Engineer: The target is an XRE family transcriptional regulator: MANKSEITTYREEHDRMSLEEFGKLFTPPVDKSTVMRWERGNITPRRAIEIEAVTGIKRHALLPEFFGISEAAE

The starting binder is an antibody Fv: VH: QVQLVQSGAEVKKPGASVKVSCKASGYTFIDSVIHWVRQAPGQGLEWMGRIFIIVDIPKYAPRLQDRVTMTRDTSTSTVYMELSSLRSEDTAVYYCARESPYSLAYWGQGTTVTVSS VL: DVVMTQSPLSLPVTLGQPASISCKSSQSLVKFSRWIYDNWFQQRPGQSPRRLIYELSKRDSGVPDRFSGSGSGTDFTLKISRVEAEDVGVYYCMQEVGPLSTFGQGTRLEIK

In silico complex, binder last:
């Protein structure tokens, strides 16, 4: 869907990784309820940077209002 | 104005380690992502890795991950790259560079590291 | 690993003529929607690299409008509409895939 979280997309592209498996990418591991909140857009700026560092999901995609949206080339 | 100033040239023997510093000024250091890129004489650019400053998480090129360590000191706005078990093929100019917003907008002046017997 | 392959590796050009440099990625750079970027850097003799193009086609501050970037998917192009003497140097494309980046091998631009 157009409103799908980039985290959800990442999990689907990685062998339909579960919320729990996604949380285990972090040190210390993050529980699945926290990952669910992230997918709903409840992410702090520091956490968005950490998610990018771990997964490569761009911080701008997670928090566009805070980090700004890169303009796509038209 | 953004500046990245690197430490001076180093001459090392094979098997030693080298630690190059990169001091940042003119922007909010904690919010940055710093990369290291090296260039052997007559060769192209080789990406070595990056460090996400606020979370202190480095990511390394797979070819170098066994020998490279990237760290930072927020009190001095400085990033360090340490390369261990040096070989002659590690002779290169080492650059630090800062993302803005996605790509390497600002580059240090380079640090020449020479590894010779 | 994503490999970025540039062509040509050596590009002799007559002053005032156009130049074109190709960069091809071994995998599509379209990941996580629209956030994968191709970038171009210039390195003049004896200097640090300088960013020319970011986010596919945006010129960095101070870059002359004779430089342009374009492309899609796996194929990216840097064009110089009219080569000038100060354009001598080596040109690199760069990509990011996840937390990793890679450069192309470089294209040496020379004046004939």
């Amino acid at each position: 869907m157009a409103n799908k979280s980039e985290i959800t997309t990442y999990r689907e592209e990685h062998d339909r990784m579960s919320l729990e498996e996604f949380g285990k990418l972090f040190t210390p591991p993050v529980d699945k309820s926290t990952v669910m909140r992230w997918e709903r857009g409840n992410i702090t700026p520091r956490r968005a940077i950490e998610i990018e560092a771990v997964t490569g999901i761009k911080r701008h995609a997670l928090l566009p209002e805070f980090f700004g949206i890169s303009e796509a080339a038209e | 104005q953004v500046q990245l100033v690197q430490s001076g040239a180093e001459v090392k023997k094979p098997g030693a380690s080298v630690k190059v510093s990169c001091k940042a000024s003119g922007y909010t250091f904690i919010d940055s992502v710093i990369h290291w890129v090296r260039q052997a004489p007559g060769q192209g650019l080789e990406w070595m890795g990056r460090i996400f400053i606020i979370v202190d998480i480095p990511k390394y090129a797979p070819r170098l991950q066994d020998r490279v360590t990237m760290t930072r000191d927020t009190s001095t706005s400085t990033v360090y790259m340490e390369l261990s078990s040096l070989r002659s093929e590690d002779t290169a100019v080492y650059y630090c560079a800062r993302e803005s917003p996605y790509s390497l907008a600002y580059w240090g002046q380079g640090t020449t590291v020479t590894v010779s017997s | 690993d994503v490999v970025m392959t540039q062509s040509p590796l050596s590009l002799p050009v007559t002053l005032g003529q156009p130049a074109s440099i190709s960069c091809k990625s071994s995998q599509s750079l379209v990941k996580f929607s629209r956030w994968i970027y191709d970038n171009w850097f210039q390195q003049r003799p004896g200097q640090s690299p300088r960013r020319l193009i970011y986010e596919l086609s945006k010129r960095d501050s101070g870059v002359p409008d004779r430089f342009s970037g374009s492309g899609s998917g796996t194929d990216f192009t840097l064009k110089i509409s009219r080569v000038e003497a100060e354009d001598v140097g080596v040109y690199y494309c760069m990509q990011e895939v996840g937390p990793l980046s890679t450069f192309g091998q470089g294209t040496r631009l020379e004046i004939k």

Where do they meet?

Analyst: Mainly along target residues 46 to 61, across two helices and their connecting loop. All structures and binding effects here are inferred by computation, not measured. Numbering is sequential along each chain. HC and LC mark the antibody's heavy and light chains, and residues without a prefix are the target's.

In CDR-H2, HC Phe52, HC Ile54, HC Val55 and HC Ile57 cover the patch around Ile49 and Ala53. HC Tyr102 and LC Trp35 rest against His60. Salt bridges join HC Glu99 to Arg59 and LC Glu96 to Lys58, while HC Arg50 sits near the similarly charged Lys58.

Engineer: What does HC Pro101→Gln do in CDR-H3?

Analyst: The modelled interface improves, and this becomes the working design. Proline's backbone hydrogen-bonds to Arg59, whereas glutamine only grazes Glu71. The pose shifts: HC Lys59 hydrogen-bonds to the Val54 backbone, HC Tyr102 meets Lys58, and LC Pro99 meets Thr55. The Arg59 salt bridge goes, but so does the repulsion between HC Arg50 and Lys58. The benefit probably comes from this repositioning.

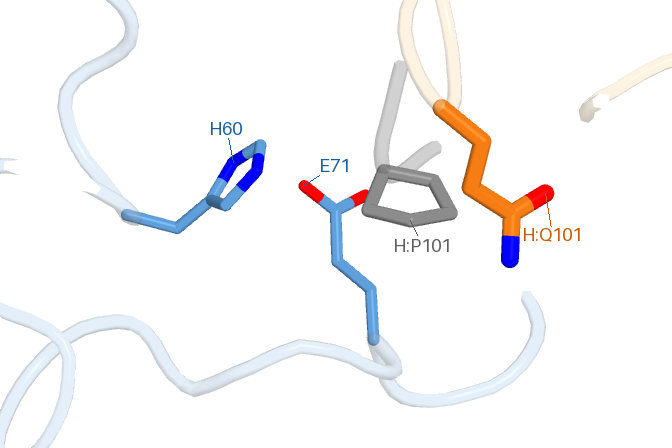
HC Pro101→Gln, with the old side chain gray, the new one orange, and target His60 and Glu71 blue. Throughout, dashed lines are the polar contacts of just the one model drawn; some don't hold up in repeat predictions, and the text doesn't count them.

Engineer: And its neighbour, HC Tyr102→Thr?

Analyst: A predicted loss. Tyrosine lies against Lys58 and His60 and hydrogen-bonds to the latter. Threonine hardly reaches His60, suggesting it is too short, and the HC Lys59 bond to Val54 also disappears.

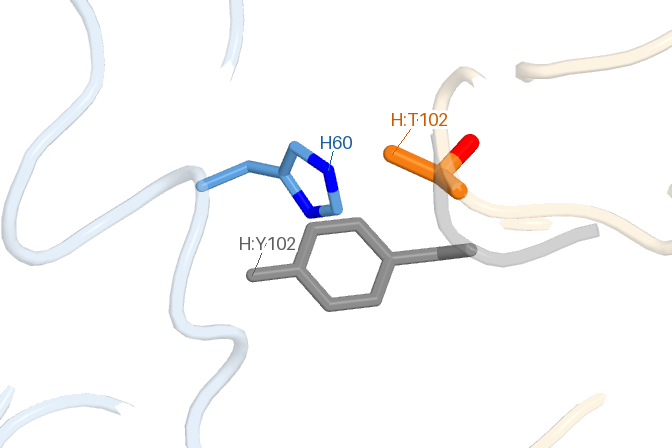
HC Tyr102→Thr with target His60.

Engineer: What about HC Arg98→Ala, at the base of CDR-H3?

Analyst: The prediction is essentially unchanged, so arginine stays. Alanine gives up a salt bridge to Glu74, which apparently contributes little, perhaps because it involves the very end of the target chain.

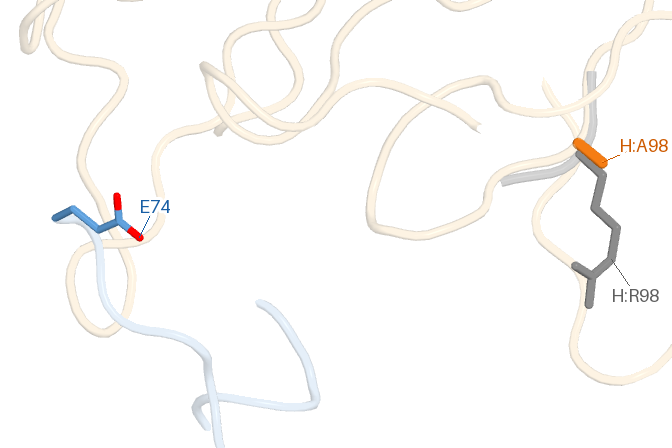
HC Arg98→Ala with target Glu74.

Engineer: How does HC Val33→Ile in CDR-H1 fare with HC Tyr102→Ser?

Analyst: The modelled interface deteriorates. Either residue at HC position 33 just brushes Arg59, while serine loses tyrosine's hold on Lys58 and His60. The missing ring is the likelier cause, given the threonine result, though this trial cannot separate the mutations.

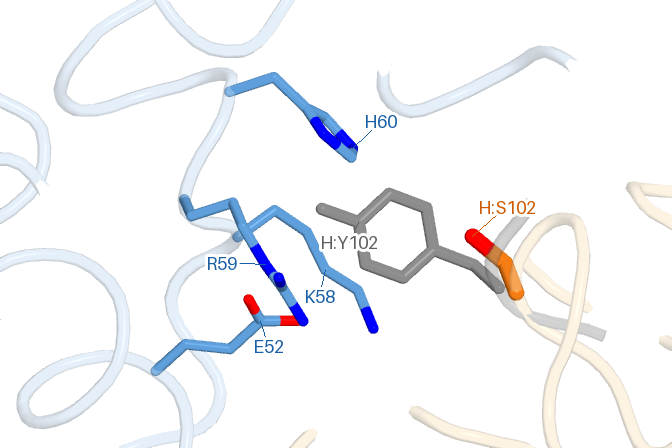
HC Tyr102→Ser with target Glu52, Lys58, Arg59 and His60.

Engineer: And LC Trp35→Ile in CDR-L1?

Analyst: Predicted binding holds about level, and the mutation is not kept. Tryptophan contacts Lys58, His60 and Ala61, with a hydrogen bond to His60, while isoleucine makes no lasting contact. The contacts don't explain why that costs so little.

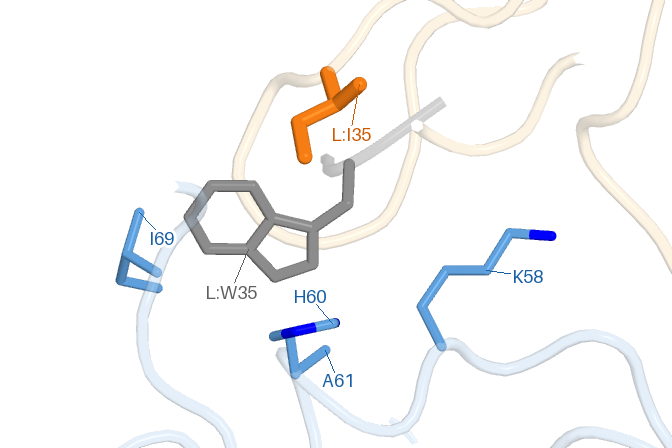
LC Trp35→Ile with target Lys58, His60, Ala61 and Ile69.

Engineer: What happens with HC Tyr102→Trp?

Analyst: There is no clear predicted change, so tyrosine remains. Tryptophan still covers Lys58 and His60 but lacks the hydrogen bond. Set beside threonine and serine, this suggests that a broad aromatic surface matters more than a hydroxyl.

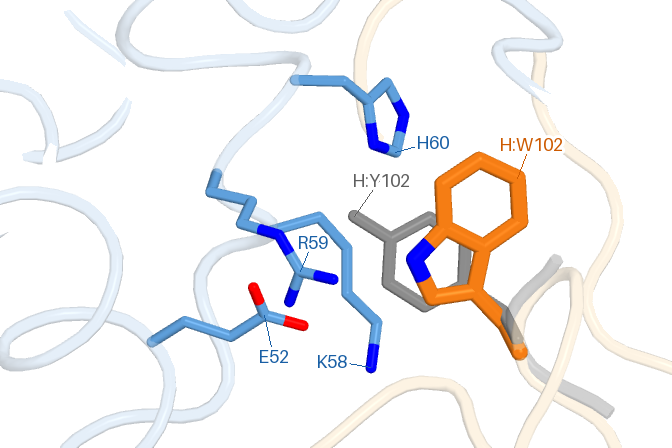
HC Tyr102→Trp with target Glu52, Lys58, Arg59 and His60.

Engineer: What about HC Val55→Glu in CDR-H2 with LC Glu96→Leu in CDR-L3?

Analyst: The pair is far less likely to bind, by the model. Beforehand, valine nestles against Arg46, Ile49 and Glu50, and LC Glu96 has a backbone hydrogen bond to Lys58. The variant cannot be placed reliably, so its contacts are unknown. Putting a charge against Ile49 could hurt, as could removing a polar side chain near Lys58.

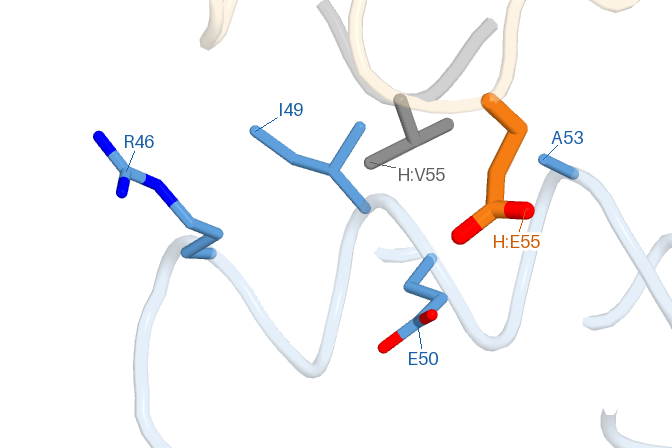
HC Val55→Glu with target Arg46, Ile49, Glu50 and Ala53.

Engineer: And HC Lys59→Leu in CDR-H2 with LC Lys31→His in CDR-L1?

Analyst: Together they give a predicted loss. Leucine cannot reproduce lysine's hydrogen bond to the Val54 backbone, while histidine skims Glu13 much as LC Lys31 does. The lost bond is a plausible cause, but either mutation may contribute.

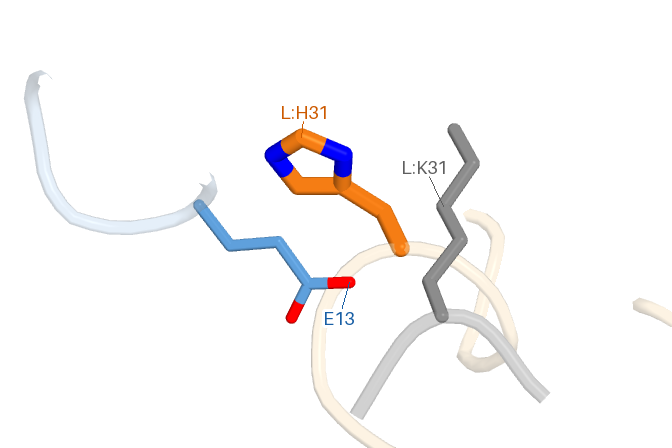
LC Lys31→His with target Glu13.

Engineer: What follows from LC Phe32→Gly in CDR-L1 plus LC Pro99→Glu in CDR-L3?

Analyst: The modelled interface deteriorates sharply. Phenylalanine grazes Glu13, and glycine grazes Thr9 and Glu13. Proline fits against Thr55 and Gly56, but glutamate keeps only Thr55. Although CDR-H3 gains polar contacts with Glu52 and Arg59, HC Val55 leaves Arg46 and Ile49, and HC Lys59 loses its Val54 bond. Both mutations could loosen their loops, unsettling the wider fit.

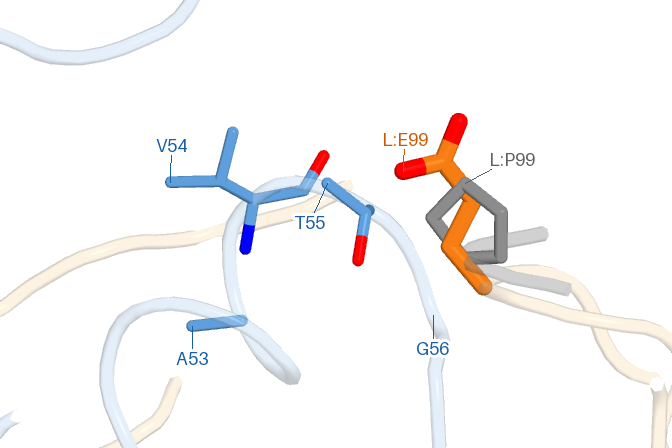
LC Pro99→Glu with target Ala53, Val54, Thr55 and Gly56.

Engineer: How about LC Lys31→Val alone?

Analyst: By the model, it is less likely to bind. A glancing contact with Glu13 gives way to one with Lys58. Lysine may offer an attraction to the acidic Glu13 that valine cannot.

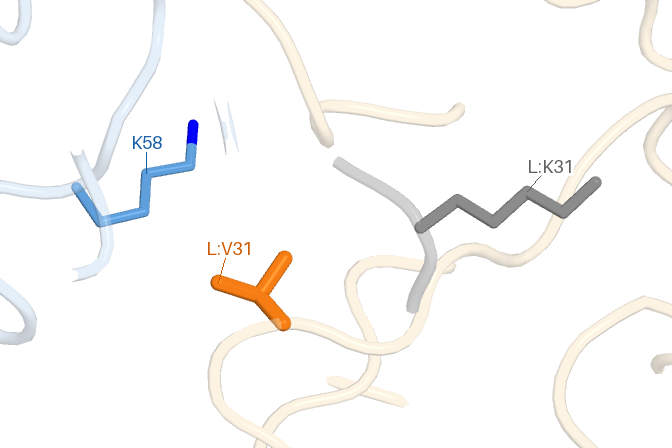
LC Lys31→Val with target Lys58.

Engineer: And HC Tyr106→Phe in CDR-H3 with LC Glu96→Arg?

Analyst: That brings a predicted loss. Phenylalanine drops a faint contact with Glu74. Arginine keeps the backbone bond to Lys58 and adds a salt bridge to Glu52, but places positive charge beside Lys58. Repulsion may outweigh that bridge and the new hydrogen bonds nearby, though neither mutation is tested alone.

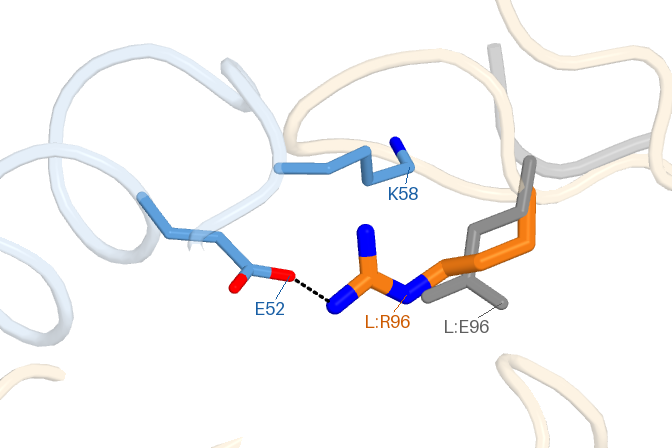
LC Glu96→Arg with target Glu52 and Lys58.

Engineer: What if HC Tyr102→Trp comes with LC Gly98→Ala in CDR-L3?

Analyst: The prediction stays about even, and neither is carried forward. Tryptophan again covers Lys58 and His60 without the hydrogen bond. Alanine settles against Gly56, which glycine only brushes, and LC Phe32 reaches His14, with no evident net benefit.

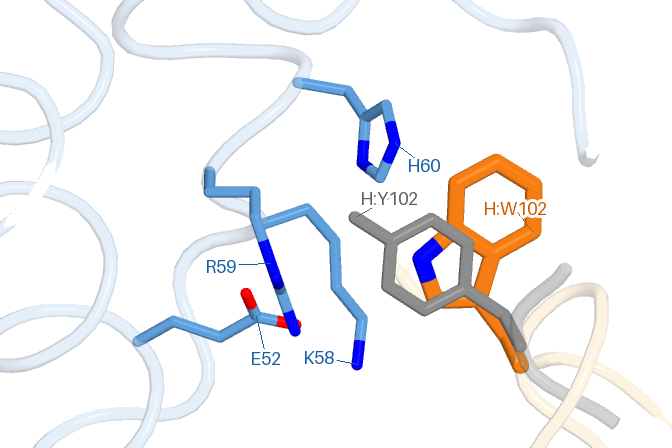
HC Tyr102→Trp with target Glu52, Lys58, Arg59 and His60.

Engineer: And HC Val33→Ile with LC Glu96→Lys?

Analyst: The modelled interface deteriorates. Isoleucine, like valine, scarcely reaches Arg59, while lysine loses the backbone bond to Lys58. As with arginine, positive charge seems ill suited here, although this trial is also paired.

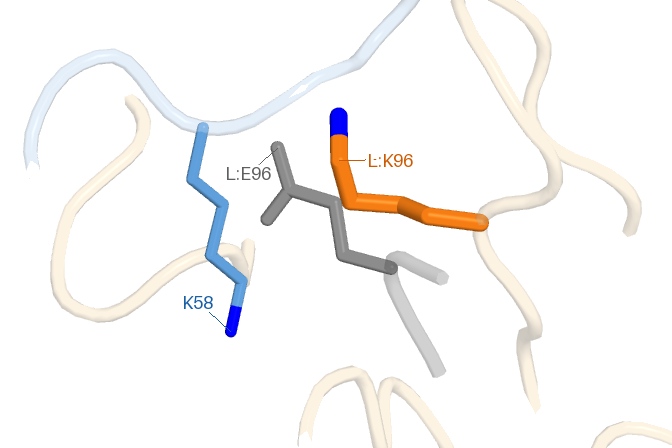
LC Glu96→Lys with target Lys58.

Engineer: What does LC Pro99→Phe do?

Analyst: It causes a large predicted loss. Phenylalanine keeps Thr55 and Gly56 and adds Ala53, but the pose shifts. HC Val55 leaves Arg46 and Ile49, and the HC Lys59 bond moves from Val54 to Ala53. New contacts with Arg46 and Arg59 do not compensate. The resemblance to the glutamate variant suggests that compact, rigid proline helps seat both chains.

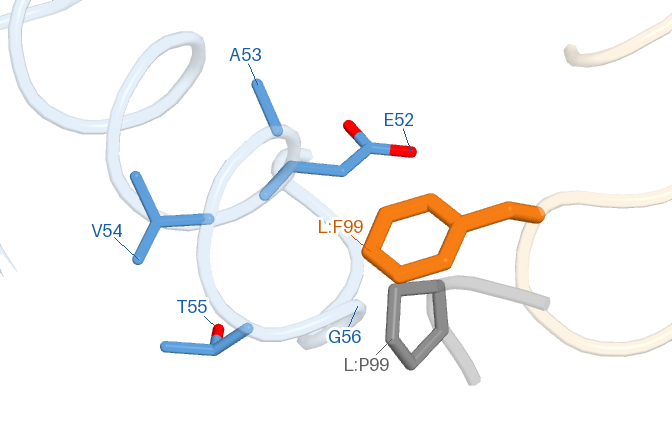
LC Pro99→Phe with target Glu52 through Gly56.

Engineer: How about HC Arg98→Ser with LC Lys31→Val?

Analyst: This variant is less likely to bind, by the model. Serine forfeits the Glu74 salt bridge, and valine again trades a light touch on Glu13 for one on Lys58. The earlier single mutations point to valine as the likelier cause.

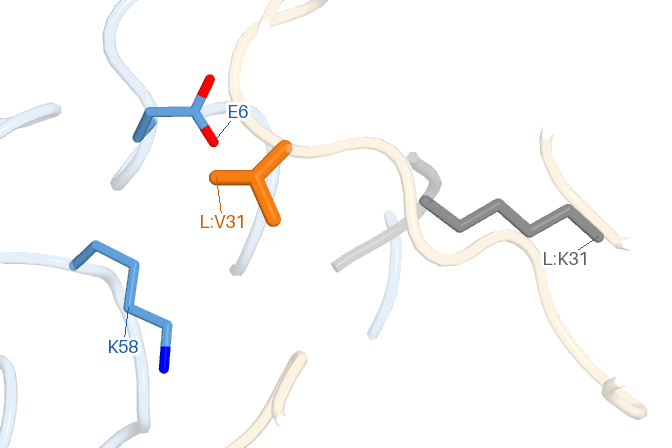
LC Lys31→Val with target Glu6 and Lys58.

Engineer: And HC Arg98→Thr with LC Glu96→Asn?

Analyst: A predicted gain, and both enter the working design. Threonine loses the Glu74 bridge, while asparagine preserves the backbone bond to Lys58. LC Gly98 adds its own backbone bond to Lys58 and HC Lys59 leans on Val54, though HC Tyr102 loses its His60 bond. A small, neutral polar residue may help CDR-L3 fit around Lys58, but the credit belongs to the pair.

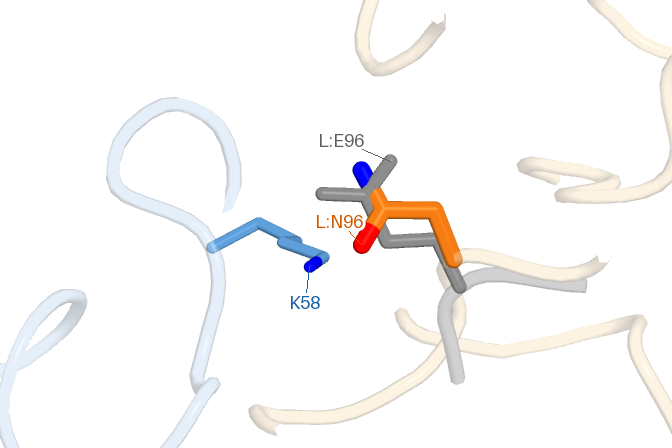
LC Glu96→Asn with target Lys58.

Engineer: What about LC Trp35→Arg with LC Leu56→Ala in CDR-L2?

Analyst: The modelled interface improves, and both are kept. Arginine lies against His60 as tryptophan does, and neither residue at LC position 56 steadily touches the target. HC Tyr102 regains its His60 hydrogen bond, while LC Phe32 exchanges contact with Ala61 for a backbone bond to His60. A better fit around that histidine may explain the result, without singling out either mutation.

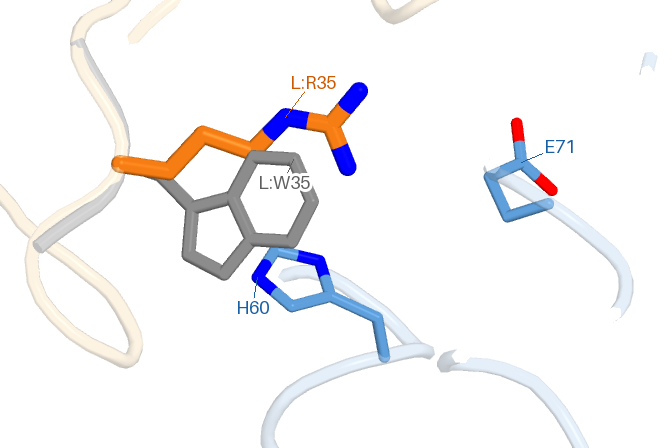
LC Trp35→Arg with target His60 and Glu71.

Engineer: Which design is best overall?

Analyst: The one carrying HC Arg98→Thr, HC Pro101→Gln, LC Trp35→Arg, LC Leu56→Ala and LC Glu96→Asn: VH: QVQLVQSGAEVKKPGASVKVSCKASGYTFIDSVIHWVRQAPGQGLEWMGRIFIIVDIPKYAPRLQDRVTMTRDTSTSTVYMELSSLRSEDTAVYYCATESQYSLAYWGQGTTVTVSS VL: DVVMTQSPLSLPVTLGQPASISCKSSQSLVKFSRRIYDNWFQQRPGQSPRRLIYEASKRDSGVPDRFSGSGSGTDFTLKISRVEAEDVGVYYCMQNVGPLSTFGQGTRLEIK

It shows a large predicted gain over the start, and its interface is modelled with confidence.

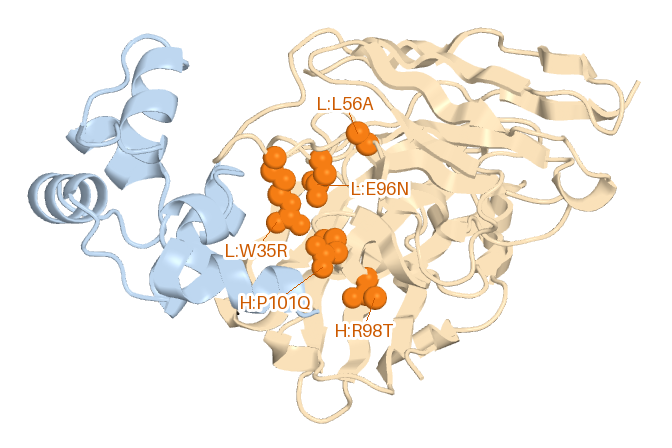
The final complex, with the target pale blue, the binder pale orange, and side chains that differ from the start as orange spheres.

Engineer: What does this target want from a binder?

Analyst: The predictions favor hydrophobic cover for the helix around Ile49 and Ala53, supplied by HC Phe52, HC Ile54, HC Val55 and HC Ile57. Alongside, HC Arg50 and HC Lys59 donate hydrogen bonds to the backbones of Ala53 and Val54. The predictions also favor an aromatic ring at HC position 102 against Lys58 and His60, proline at LC position 99 against Thr55 and Gly56, and LC Lys31, which forms a salt bridge to Glu13 in the final design. Neutral, polar LC Asn96 suits Lys58, at least together with HC Thr98.

HC position 98 and LC position 35 tolerate change. The model disfavors small residues at HC position 102, replacing LC Pro99 or LC Lys31, and, on paired evidence only, positive charge at LC position 96 or an acid at HC position 55. Extra contacts are not favored when they come at the cost of CDR-H2's fit on the helix.